# Reading a minibinder interface on an Appr-1-p processing protein

A methionine sits on a strand of the target, between a proline-rich loop and a helix bearing charged side chains. This is the site addressed by a 65-residue, two-helix minibinder against the Appr-1-p processing protein from Pseudonocardiaceae. All structures and outcomes here are computed, so every statement about binding is a prediction, not a measurement.

Target (possibly one domain of the protein): MRTPRTDGCHARRVVSIEVARGDITREDVDAIVTAANESLMGGGGVDGAVHRAAGPRLAEAGAAIGPCPPGEAMATPAFDLTPPIRHVIHTVGPAWEGGGHGEAEVLASCYRRSLRVADDLGARTVAFPAIATGVYGFPPVEAARIAVTTIRATATDVTLVRLVAFDEDTEALLTAELARTADA

Starting binder: MPEEDELTDEELDEAYERMRRLAARKAIENEEPFTLDDMTPEERELQRRYRIYYRREMRRRRRRR

Substitutions are always in the binder, and the residues they contact belong to the target.

## Variant 1

Problem: Met19, in the binder's first helix, rests against target Ile65 and Met74. Gln47, in the second, hydrogen-bonds to the Ala64 backbone. What does M19F/Q47R do?

Solution: It outperforms the starting design in silico and becomes the best design so far. Phe19 keeps the same partners, while Arg47 bonds to the backbone of both Ala63 and Ala64. A broader nonpolar face and a longer hydrogen-bond donor may both help, but their effects cannot be separated.

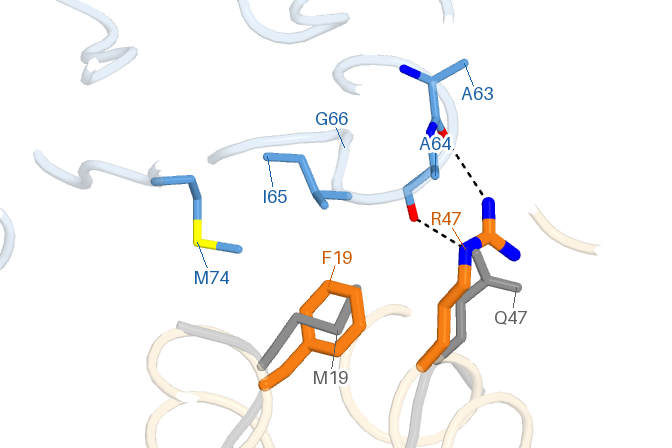
M19F/Q47R near target Ala63, Ala64, Ile65 and Met74, with old side chains gray, new ones orange and target residues blue. These views use one predicted model apiece and draw its polar contacts as dashes; the text goes by what most predictions agree on, which may be fewer bonds.

## Variant 2

Problem: Binder Ala24 grazes target Ala75, Asp120 and Leu121, Tyr50 lies on Pro67 and bonds to its backbone, and Met58 touches Pro69. How does A24I/Y50N/M58I fare?

Solution: It underperforms badly in silico, with no reliable binding pose. Asparagine may be too short to replace the tyrosine, or the branched isoleucines may fit poorly.

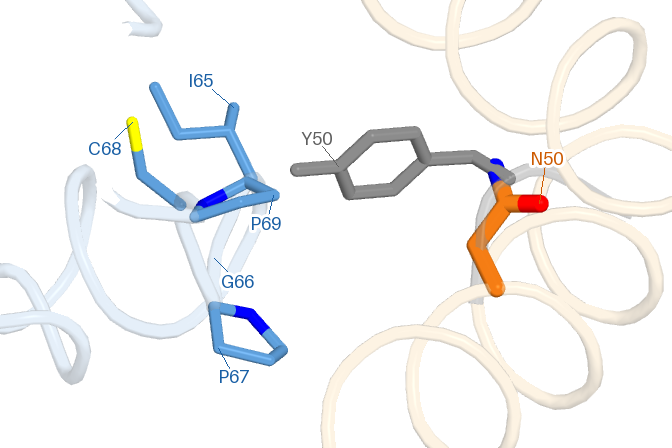
Y50N beside the target stretch from Ile65 to Pro69.

## Variant 3

Problem: Binder Arg20 lies against target Met74, Arg116 and Val117 and forms a salt bridge with Asp120. Ala27 sits on Ala75, Thr76 and Pro77, and loop residue Thr35 skims Ala64. What follows from R20G/A27G/T35H?

Solution: The set is predicted to be very harmful, and the binder finds no convincing placement. The glycines remove contacting side chains and probably loosen the first helix too.

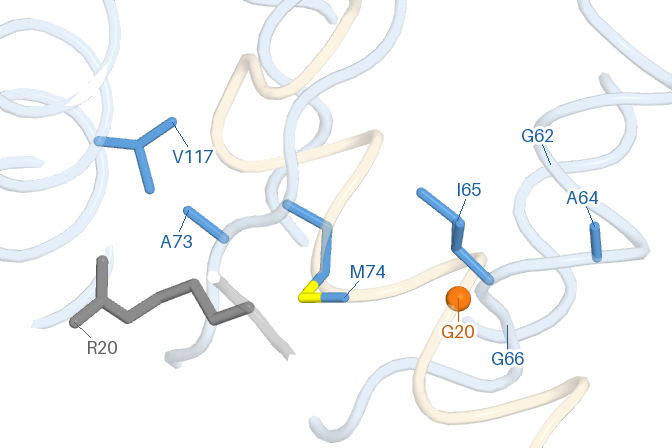
R20G, with the variant laid onto the earlier design's pose, near target Ile65, Met74 and Val117.

## Variant 4

Problem: Binder Arg20 pairs with target Asp120. Tyr54 covers Pro67, Cys68 and Pro69 and hydrogen-bonds to Glu38, while Arg61 pairs with Glu38 and touches Pro70. What happens with R20K/Y54Q/R61E?

Solution: This variant underperforms by a wide margin in silico, leaving its pose uncertain. Lysine keeps the charge at 20, but losing the ring at 54 and placing an acid near Glu38 are both plausible costs.

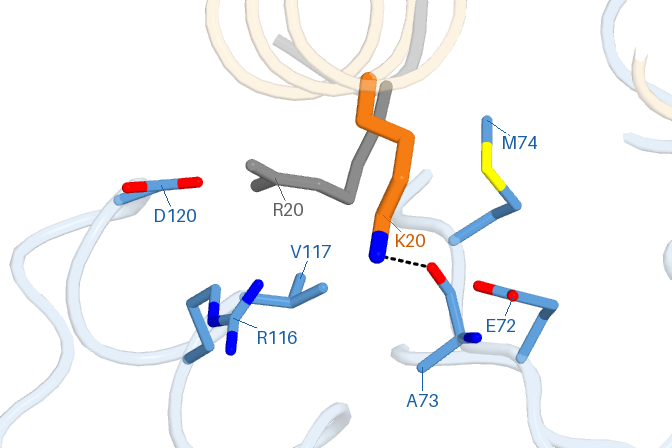
R20K near target Met74, Arg116, Val117 and Asp120.

## Variant 5

Problem: Binder Glu31, in the connecting loop, brushes target Pro77. Tyr53 hydrogen-bonds to Glu72, and Tyr54 bonds to Glu38 while covering Pro67 to Pro69. What does E31P/Y53W/Y54F bring?

Solution: The combination is predicted to be helpful and is carried forward as the best design so far. Trp53 lies against Pro69 and Glu72, and Phe54 keeps the ring contacts without the hydrogen bond. Pro31 has no lasting contact, but binder Asn30 and Phe34 now reach Pro77, and Phe34 gains Ala61 as Pro33 leaves it. Proline may reshape the loop, while the larger ring at 53 may suit the proline-rich surface.

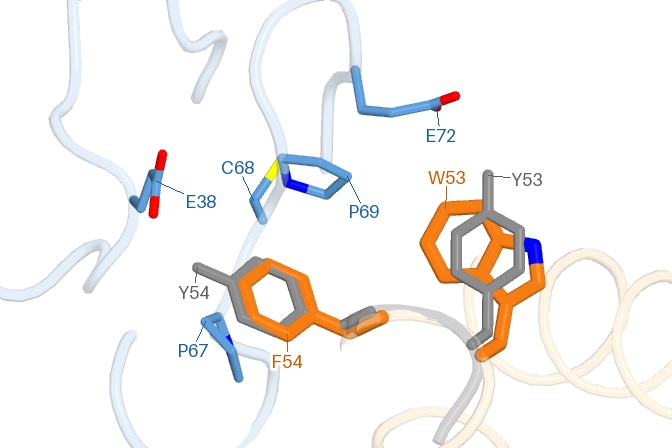
Y53W/Y54F beside target Glu38, Pro67, Cys68, Pro69 and Glu72.

## Variant 6

Problem: Binder Phe34 nestles among target Ala61, Ala64, Ile65, Pro77 and Phe79, and Phe54 spans Pro67 to Pro69. How does F34S/F54I compare?

Solution: In silico, it underperforms heavily. Ser34 holds no stable contact, and Ile54 keeps the prolines but loses Cys68. Leaving the nonpolar patch around Phe79 uncovered is a likely cost, though both rings go at once.

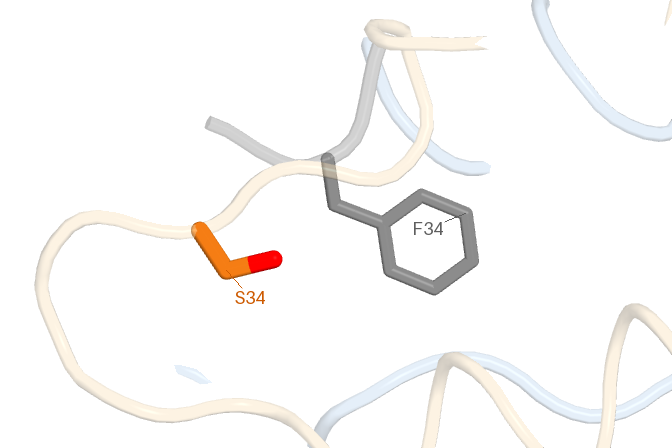
F34S, with the old binder laid onto the new pose and no target residue close enough to be drawn.

## Variant 7

Problem: Binder Tyr50 hydrogen-bonds to the backbone of target Pro67, and Phe54 rests on Pro67 to Pro69. What is the effect of Y50M/F54Y?

Solution: The pair is predicted to be harmless, with no real gain, so it is not kept. Met50 only grazes Ile65 to Pro67, while Tyr54 regains the bond to Glu38. Either neither hydroxyl matters much, or a gain offsets a loss.

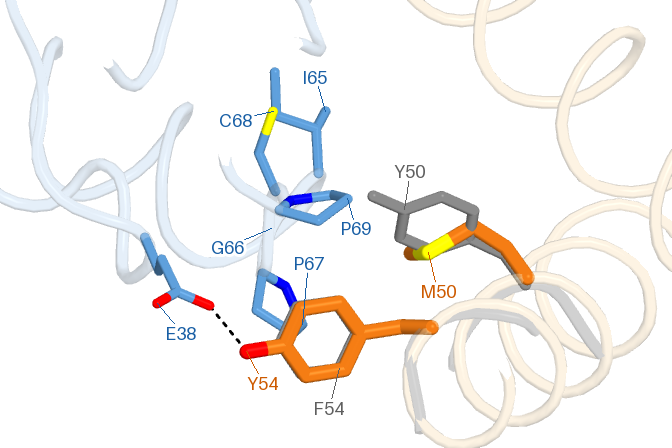
Y50M/F54Y near target Glu38 and Ile65 to Pro69.

## Variant 8

Problem: Binder Ala27 faces target Ala75, Thr76 and Pro77, and its neighbour Ile28 touches Leu121. Where does A27S/I28M lead?

Solution: It runs about level in silico, and the best design so far stands. Ser27 hydrogen-bonds to His87 and the Thr76 backbone, and Met28 stays on Leu121. The new bonds may merely repay the cost of taking a hydroxyl out of water.

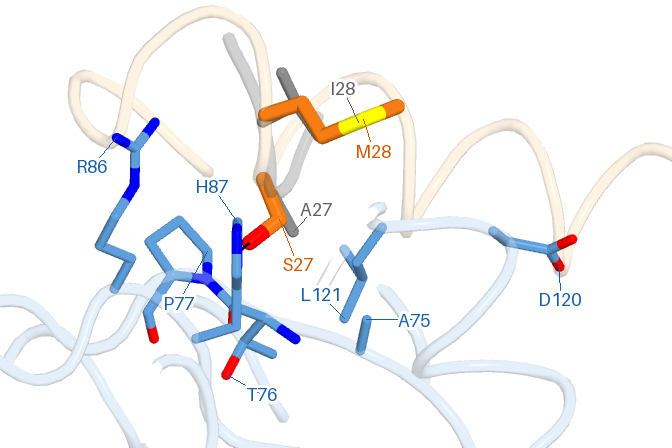
A27S/I28M near target Thr76, Pro77, His87 and Leu121.

## Variant 9

Problem: Binder Tyr50 bonds to the backbone of target Pro67, while Arg61 touches Pro70 and bonds to its backbone. What comes of Y50W/R61K?

Solution: A strongly harmful effect is predicted. Trp50 and Lys61 still touch their prolines, but both backbone bonds vanish, and binder Phe34 loses Phe79. Since Met50 also lacked its bond in a variant that held level, tryptophan's bulk or the loss of Arg61 seems the likelier cause.

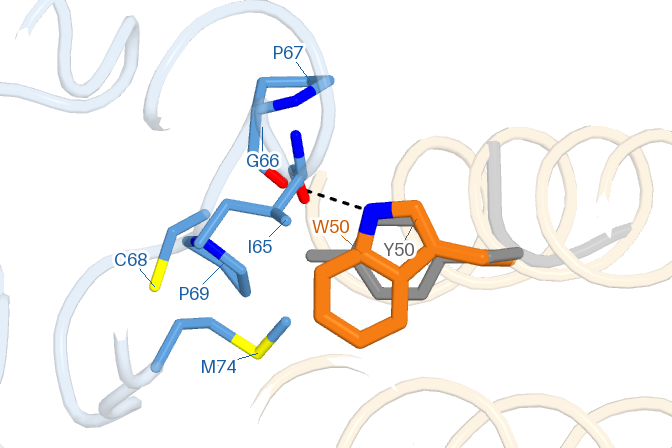
Y50W beside target Ile65 to Pro69 and Met74.

## Variant 10

Problem: Binder Glu17 forms a salt bridge with target Arg116, and Ala27 sits against Ala75 to Pro77. How does E17A/A27Q perform?

Solution: It underperforms sharply in silico. Gln27 adds Leu121 and bonds to His87 and the Thr76 backbone, but the salt bridge is gone. Binder Tyr16 also loses its bond to Arg116 and its packing on Glu72, and Phe19 leaves Met74. The lost charge or the longer side chain may shift the first helix.

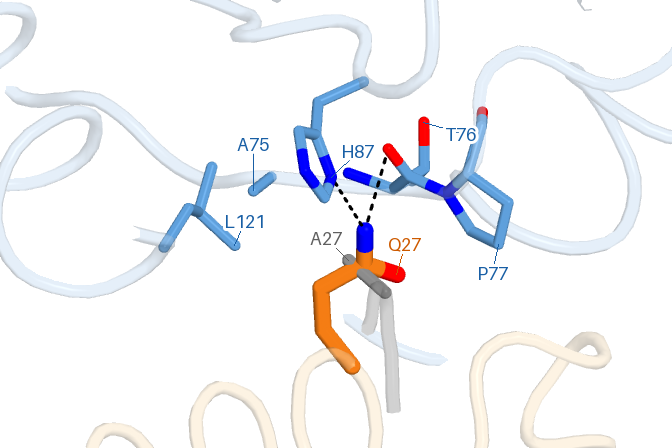
A27Q near target Ala75, Thr76, Pro77, His87 and Leu121.

## Variant 11

Problem: Binder Ala24 lies just within reach of target Ala75, Asp120 and Leu121, and Arg47 bonds to the backbone of Ala63 and Ala64. What about A24K/R47K?

Solution: These substitutions are predicted to be very harmful, and no dependable pose emerges. Lysine may crowd position 24, as isoleucine may have done, and at 47 it lacks arginine's broad array of donors.

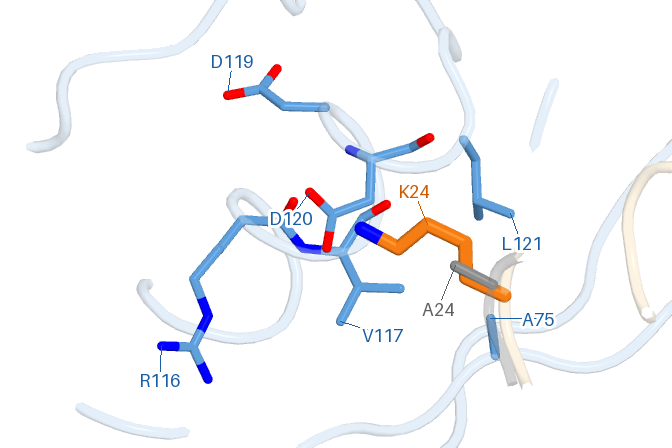
A24K, with the variant laid onto the earlier design's pose, near target Ala75, Asp120 and Leu121.

## Variant 12

Problem: Binder Ile28 leans on target Leu121, and Met58 on Pro69 and Pro70. What does I28K/M58H change?

Solution: The variant underperforms greatly in silico, without a well-defined complex. Both substitutions put polar groups against nonpolar partners, which may explain the drop.

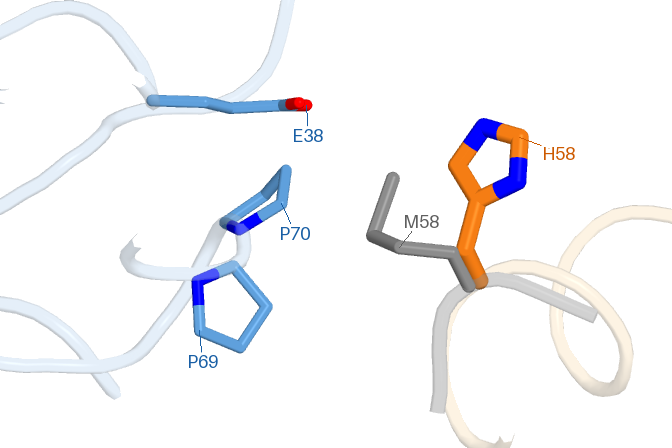
M58H, with the variant laid onto the earlier design's pose, near target Glu38, Pro69 and Pro70.

## Variant 13

Problem: Binder Arg20 touches target Met74 and Arg116 and pairs with Asp120. Ala27 meets Ala75 to Pro77, and Phe34 covers the patch between Ile65 and Phe79. How does R20Q/A27L/F34L turn out?

Solution: The prediction is that it is severely harmful. Gln20 loses the salt bridge and only skims Met74, Leu27 keeps alanine's partners, and Leu34 makes glancing contacts that miss Pro77 and Phe79. Weaker anchoring at 20 and 34 is plausible, as is crowding at 27.

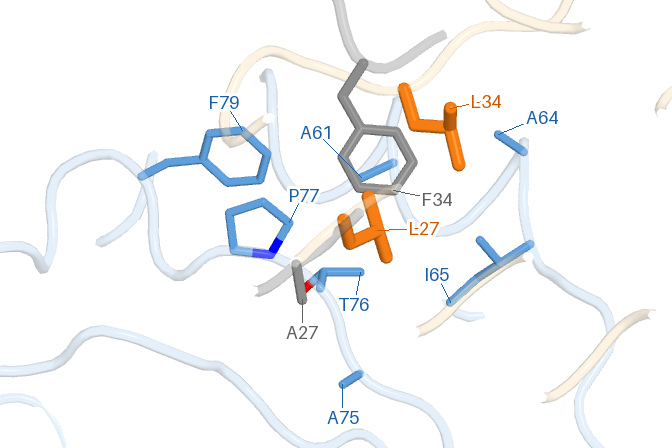
A27L/F34L near target Ala61, Ile65, Thr76, Pro77 and Phe79.

## Variant 14

Problem: In the binder's loop, Asn30 touches target Pro77, Phe34 covers its nonpolar patch, and Met39 rests on Ala64. What results from N30E/F34H/M39F?

Solution: Together they are predicted to be harmless but no improvement, and they are set aside. Glu30 has no persistent contact, and Phe39 stays on Ala64. His34 touches Ala61 and forms a backbone-to-backbone hydrogen bond with it. That bond or Phe39 may compensate, but the contacts do not fully explain why so much lost packing is tolerated.

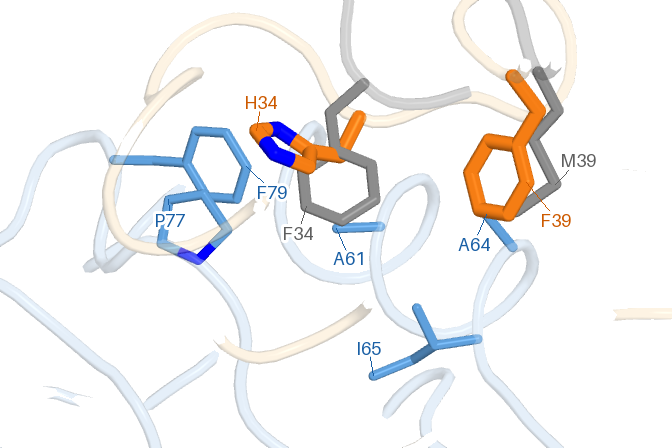
F34H/M39F near target Ala61, Ala64, Ile65, Pro77 and Phe79.

## Variant 15

Problem: Binder Arg20 lies on target Met74 and pairs with Asp120, despite the like charge of nearby Arg116. Ala23 touches Ile65. What does R20W/A23M do?

Solution: It underperforms drastically in silico, and no trustworthy pose is found. The salt bridge can no longer form, and the larger side chains may push the first helix off the target.

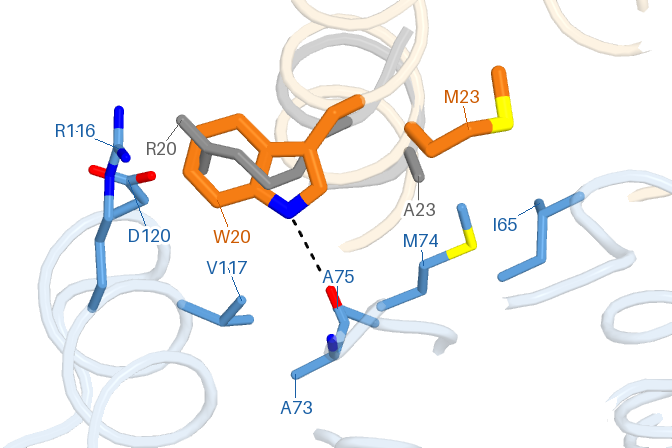
R20W/A23M near target Ile65, Met74, Arg116 and Asp120.

## What the target asks of a binder

The best design overall is variant 5, which carries M19F/E31P/Q47R/Y53W/Y54F. It outperforms the starting design in silico and has a confidently modelled interface.

Final binder: MPEEDELTDEELDEAYERFRRLAARKAIENPEPFTLDDMTPEERELRRRYRIWFRREMRRRRRRR

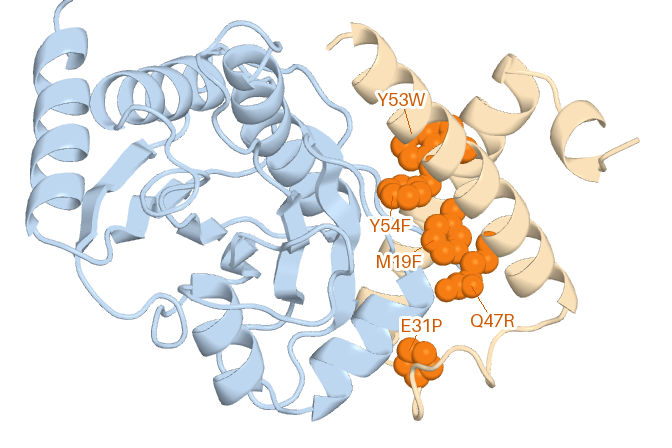
The whole final complex, target pale blue and binder pale orange, with side chains that differ from the start as orange spheres.

Because substitutions always come in groups, preferences at single positions remain inferences. In the binder's first helix, the predictions favor Phe19 against target Ile65 and Met74, with Glu17 and Arg20 pairing with Arg116 and Asp120. They favor small residues at 23, 24 and 27, where 27 accepts serine, and a nonpolar one at 28 against Leu121.

In the binder's loop, they favor Pro31 and a ring at 34, either phenylalanine or, alongside other changes, histidine. In the second helix, they favor Arg47 and Arg61 for bonding to the target backbone, with Trp53, phenylalanine or tyrosine at 54, and Met58 over the target's prolines. Position 50 accepts tyrosine or methionine.

The changes to avoid, on these predictions, are replacing Arg20, adding bulk at the small positions, putting glycine in the first helix, removing the rings at 34 and 54, swapping interface arginines for lysine, and setting polar side chains against the nonpolar partners of 28 and 58.